The target is a cupin domain-containing protein from Weeksellaceae. The binding site lies along several of its strands and the neighbouring loops, where the starting design, a helical minibinder of 87 residues, met a mix of charged and nonpolar side chains. All structures here are models of the target with its binder, and every binding outcome is a prediction drawn from them, not a measurement.

Target sequence: MNILKYTDFFKDRPSVFQIKKTATQQQLAVALGQGAVLEKQNFSESTTLIMLKGEIKFSLPDVDLTFTELDFYEIPIDVEHEITGVEKENLFLIIKEMNNEPDNDLL

Starting binder: MKPLTQMTDDELRAEFAQYDPDYGRMTPAQLRAYFERQAAKHGFDATFDEILAALDNMSPDEYRYFMNNIEIAPSYAIAFLREAAAR

Modelled complex:
Amino acid sequence: MNILKYTDFFKDRPSVFQIKKTATQQQLAVALGQGAVLEKQNFSESTTLIMLKGEIKFSLPDVDLTFTELDFYEIPIDVEHEITGVEKENLFLIIKEMNNEPDNDLL
Amino acid sequence: MKPLTQMTDDELRAEFAQYDPDYGRMTPAQLRAYFERQAAKHGFDATFDEILAALDNMSPDEYRYFMNNIEIAPSYAIAFLREAAAR
Repeated sequence: MNILKYTDFFKDRPSVFQIKKTATQQQLAVALGQGAVLEKQNFSESTTLIMLKGEIKFSLPDVDLTFTELDFYEIPIDVEHEITGVEKENLFLIIKEMNNEPDNDLL
Repeated sequence: MKPLTQMTDDELRAEFAQYDPDYGRMTPAQLRAYFERQAAKHGFDATFDEILAALDNMSPDEYRYFMNNIEIAPSYAIAFLREAAAR
């Protein structure tokens, strides 16, 4: 299996692929073309970002961070963030620790 | 694929569960509320039945994009939905 077969590097929108979701963990691959934005949001779950390719700008309320290949980052819980692709092809993983009761997560 | 507007509640939950198992665990009321809330939050005031009709207007690639992106890129997913509803 290869993540690149399931994602595209659009300039005007993200491309998300769910690798796996269980009661305890969600694994997402996110591809961003140059200038594409994963919209401002926050996560209530403990979340790790892992860079695989390219470069992203990770925007927090008071600071912008830059992540490149093989960087990893623990996204602060409940903190708004926005992610912008910097290179032509930018790929990262989002790994979330989920609650044991997933039927409560989407309401 | 059978049009989403012609599916029973059980068929619809099974179809959506291919993208996220949580959709298969929701009640019909919870599923309707989730998609209606996402659409309204992102500028598309529509009933669940109108949302399903819009999804049925999508190409297969557009439908997969919507279903894969509605959770963490809802503004873009709903933009596709709104455009499909206008066809």

Each trial was compared with the parent, the best design up to that point. All substitutions were in the binder.

## Trial 1

Y65->W changed a helix 5 tyrosine that rested against target R13 and hydrogen bonded to the backbone of target P14. Computed binding went down. Tryptophan kept both interactions, but three others disappeared: binder Q30 with target L107, binder E71 with target K96, and binder F80 with target R13. The larger ring may have shifted the fit slightly.

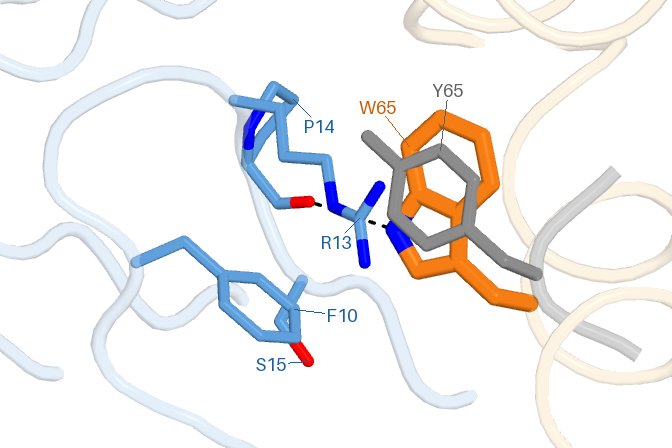
Y65->W beside target R13 and P14, with the old side chain gray, the new one orange and target residues blue. These views use one predicted model apiece and draw its polar contacts as dashes; only those that persist from model to model count as bonds in the text.

## Trial 2

D22->P replaced a helix 2 aspartate that formed a salt bridge with target K21 and touched target L106. The variant was far less likely to bind, by the model, and had no reliable placement on the target. Proline cannot pair with lysine, and next to binder P21 it may also have strained the helix.

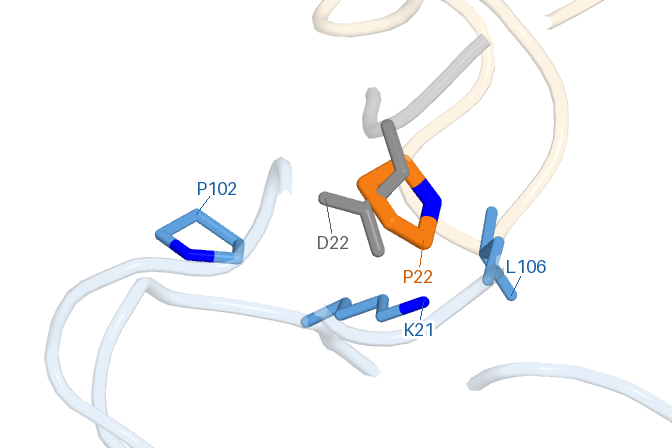
D22->P near target K21 and L106, overlaid on the parent's pose.

## Trial 3

In helix 6, F80->D exchanged a phenylalanine that lay against target R13. This substitution was expected to enhance affinity, and the variant became the parent. D80 formed a salt bridge with the arginine, suggesting that an opposite charge suited this loop residue better than an aromatic face.

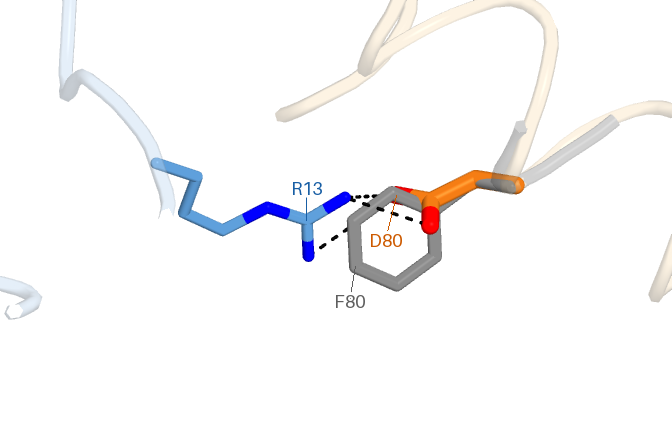
F80->D next to target R13.

## Trial 4

P21->D, I72->R and P74->Y came together. Binder P21 had touched target K21, and P74 target E39. I72, in helix 5, had nestled against target V16, L28 and L38, with a backbone hydrogen bond to target Q41. Computed binding fell sharply, and no dependable complex emerged. Arginine on a nonpolar patch was a plausible liability, though it was not tested alone.

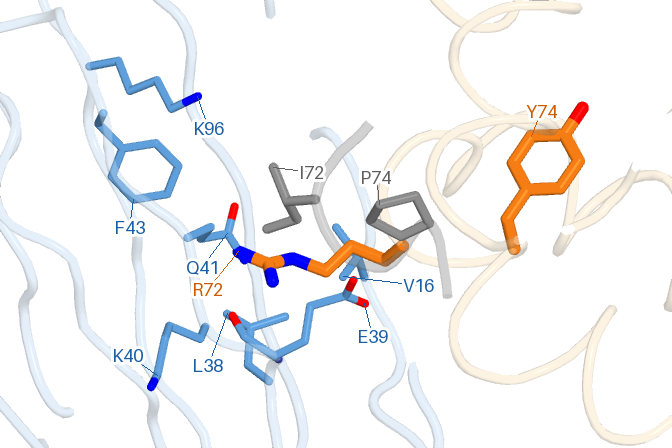
I72->R and P74->Y near target V16, L38 and E39, overlaid on the parent's pose.

## Trial 5

P74->K altered only the helix 6 proline that leaned on target E39. The variant was predicted to bind more weakly. Despite its complementary charge, lysine hardly reached the glutamate. Binder I72 picked up target F43, but binder E71 lost its links to target Q26 and K96. Proline's rigidity at the start of the helix may have mattered more than charge.

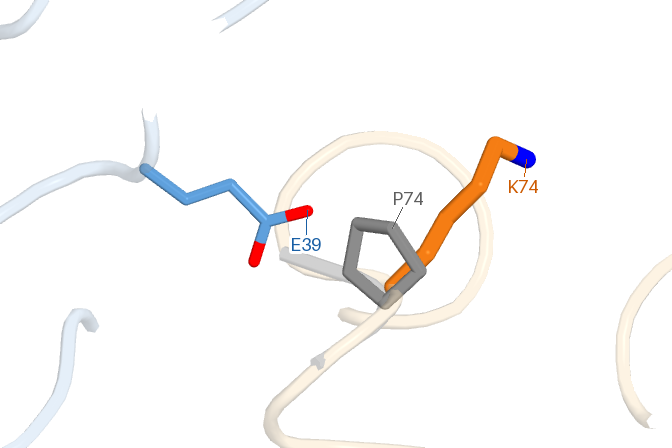
P74->K beside target E39.

## Trial 6

This trial combined Q30->H and R37->H in helix 3 with P74->E and D80->L. On the target, Q30 had touched L107, R37 had grazed it, P74 had met E39, and D80 had paired with R13. The set was expected to reduce affinity greatly. H30 lay against target D105, E74 only brushed target E39, and H37 and L80 made no lasting contact. Salt bridges to target R13 and K96 were both gone, which probably contributed.

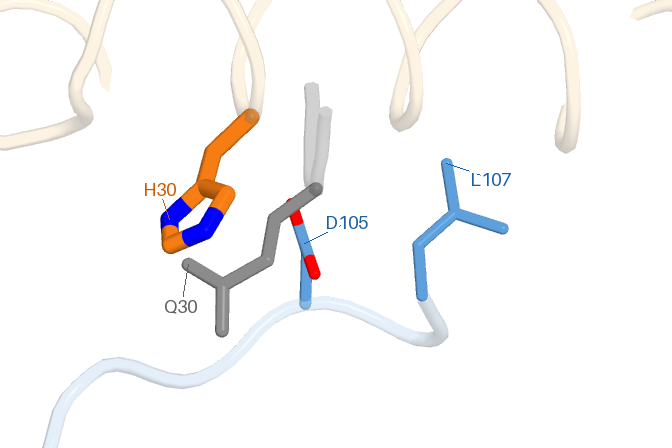
Q30->H with target D105 and L107.

## Trial 7

Q30->E, Y76->F and D80->N affected the contact with target L107 and two helix 6 residues. Y76 had covered target R13 and P14 while hydrogen bonding to the backbone of target V37, and D80 had paired with R13. By the model, binding became much less likely, with no trustworthy arrangement found. Removing the tyrosine hydroxyl and the aspartate charge together may have undone two polar anchors.

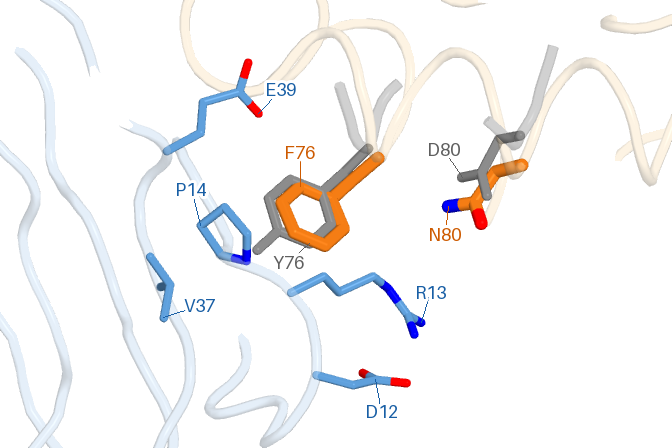
Y76->F and D80->N near target R13, P14 and V37.

## Trial 8

A29->D and K41->S, at helix 3 positions with no stable target contact, accompanied Y65->W and I72->H. Y65 had engaged target R13 and P14, and I72 target V16, L28, L38 and Q41. The combination was predicted to boost binding, and all four substitutions were carried forward.

W65 preserved the tyrosine's interactions, while H72 retained only V16 and L28. Binder D20 stopped packing against target K21 but kept its salt bridge, and contacts from binder Q30 to target L107 and binder E71 to target Q26 lapsed. These losses do not explain the gain, and Y65->W alone had been unfavorable in an earlier parent.

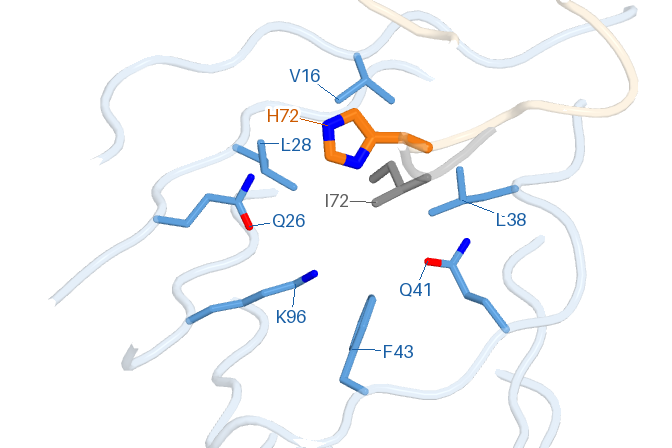
I72->H among target V16, L28, L38 and Q41.

## Trial 9

P74->E, S75->L, Y76->W and D80->T rebuilt the face of helix 6. P74 had skimmed target E39, S75 had hydrogen bonded to it through both backbone and side chain, Y76 had contacted target R13, P14 and V37, and D80 had paired with R13. Computed binding dropped steeply, leaving the binder's position uncertain. Losing the serine hydroxyl and aspartate charge, while placing an acid near target E39, could all have contributed.

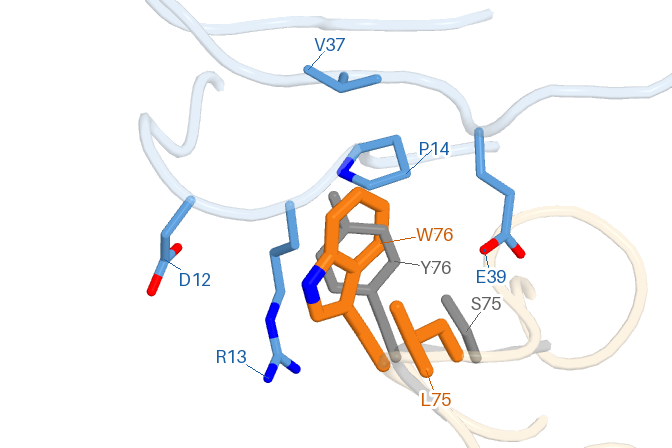
Y76->W and S75->L near target R13, V37 and E39, overlaid on the parent's pose.

## Trial 10

S59->T changed a loop residue without regular target contact. Alongside it, Y76->A removed the ring against target R13 and P14 and its bond to target V37, and D80->L removed the partner of R13. Weaker binding was predicted. T59 stayed off the interface, and L80 scarcely touched the arginine. New backbone hydrogen bonds, from A76 to target E39 and binder H72 to target Q41, apparently could not compensate.

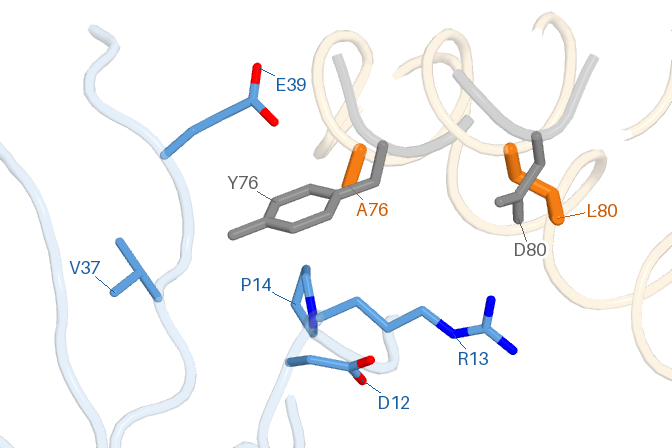
Y76->A and D80->L near target R13, P14 and E39.

## Trial 11

N69->Q lengthened a helix 5 residue that touched target V16 and hydrogen bonded to its backbone. With it came P74->I, Y76->L and D80->T, at the residues facing target E39, R13, P14 and V37. These were predicted to diminish binding severely, and the model settled on no convincing complex. Glutamine may have been too long for the backbone bond, but the helix 6 changes could equally have been responsible.

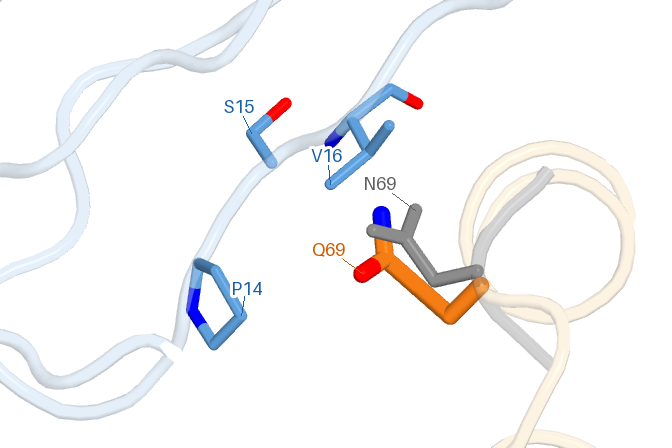
N69->Q near target P14, S15 and V16, overlaid on the parent's pose.

## Trial 12

D20->N, N68->K and H72->N were made together. Loop residue D20 had formed a salt bridge with target K21, N68 had lightly touched target V16 and F17, and H72 had sat on target V16 and L28. The variant was much less likely to bind, by the model, which could not place it reliably. Possible causes included the lost charge pair and poorer coverage of the nonpolar patch.

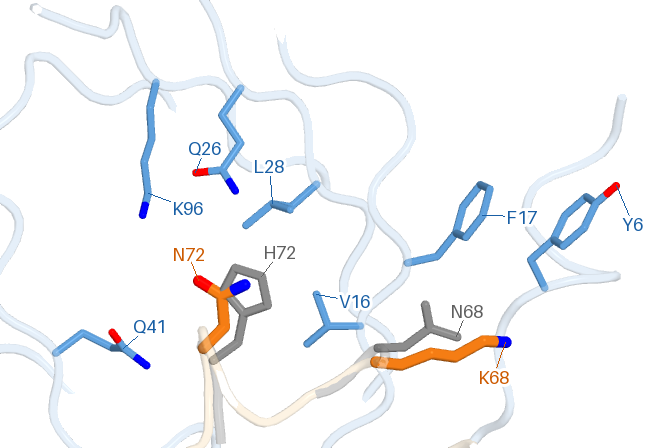
H72->N and N68->K near target V16, F17 and L28.

## Trial 13

Y34->K replaced a helix 3 tyrosine that had touched target L106 in the starting design but had no consistent contact in the parent. Computed binding was essentially unchanged, so the parent was retained. Lysine also stayed clear of the target, which probably explained the tolerance. Binder Y19 gained a backbone hydrogen bond to target Q18, and packing against target K21 passed from binder D22 to D20.

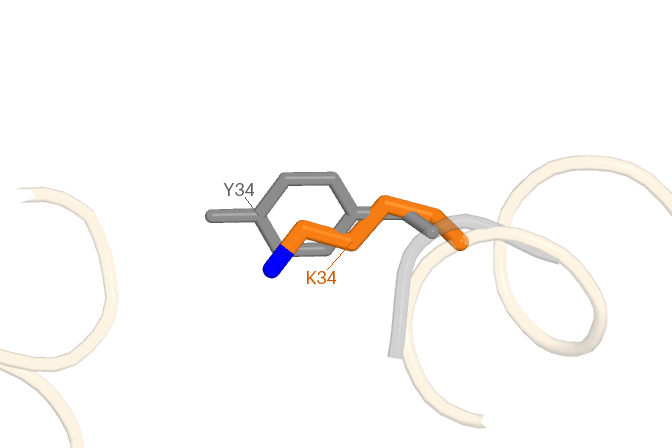
Y34->K, with no target residue close enough to be drawn.

## Trial 14

D22->E, H72->Y and Y76->D changed three separate contact points. On the target, D22 had paired with K21, H72 had covered V16 and L28, and Y76 had engaged R13, P14 and V37. The trio was expected to reduce affinity. Y72 kept its packing and added hydrogen bonds to target Q26 and Q41. However, E22 lost the salt bridge, and D76 touched only R13, without forming one. The losses seemed to outweigh the gains, and an acid alone evidently did not guarantee a charge pair.

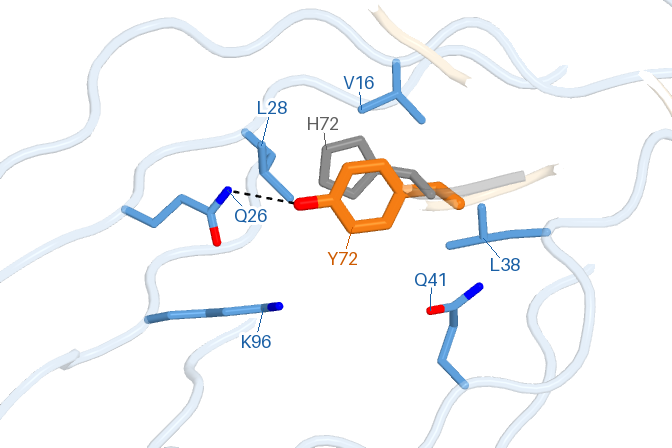
H72->Y near target V16, Q26, L28 and Q41.

## Trial 15

Q38->L in helix 3, M58->L in a loop and I70->F in helix 5 all involved residues with no persistent target contact. The variant was predicted to bind more tightly and became the parent. The new side chains also stayed off the target. Binder H72 gained a backbone hydrogen bond to target Q41, and packing on target K21 moved from binder D22 to D20. Better packing within the binder may have steadied its binding face, though no single substitution could be credited.

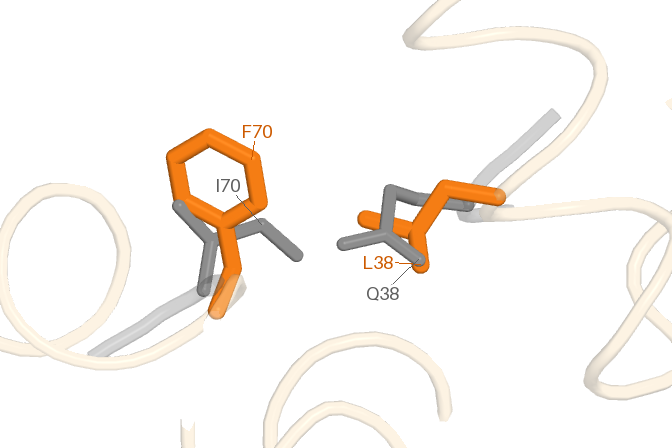
Q38->L and I70->F, with no target residue near enough to be drawn.

## Trial 16

W65->S, N69->W and H72->M ran along helix 5. On the target, W65 had engaged R13 and P14, N69 had hydrogen bonded to V16, and H72 had contacted V16, L28 and Q41. Computed binding went down markedly, with no credible docked structure. Serine probably left a gap at the arginine, while tryptophan may have crowded the strand.

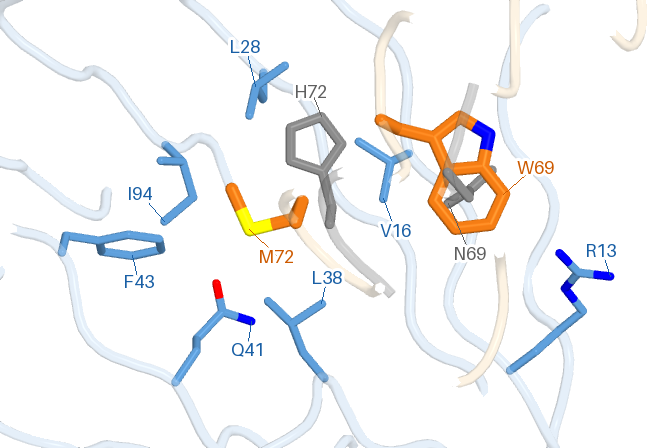
H72->M and N69->W near target R13, V16 and L28.

## What this target wants

The best design came from trial 15 and was predicted to bind far more tightly than the start, with a confidently modeled interface. It carried A29->D, Q38->L, K41->S, M58->L, Y65->W, I70->F, I72->H and F80->D.

Final binder: MKPLTQMTDDELRAEFAQYDPDYGRMTPDQLRAYFERLAASHGFDATFDEILAALDNLSPDEYRWFMNNFEHAPSYAIADLREAAAR

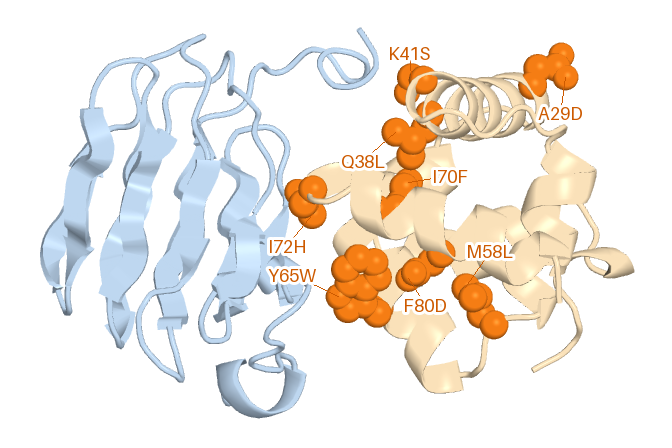
The final complex, with the target pale blue, the binder pale orange and side chains that differ from the start as orange spheres.

The predictions favored aspartates facing two basic target residues: binder D80 for R13, the only gain isolated to one substitution, and binder D20 and D22 for K21. They also favored aromatic side chains at binder positions 65 and 76, which covered target R13 and reached backbone groups at P14 and V37. Binder N69 and S75 supplied short hydrogen-bonding side chains for target V16 and E39, with P74 beside the latter. Binder position 72 covered target V16 and L28 with isoleucine or, in the best design, histidine.

The clearest things to avoid were proline at binder position 22 and lysine at 74. Every variant that replaced Y76 or D80 also had weaker predicted binding, although each carried several substitutions. Positions away from the interface appeared more forgiving and may have helped by supporting the fold.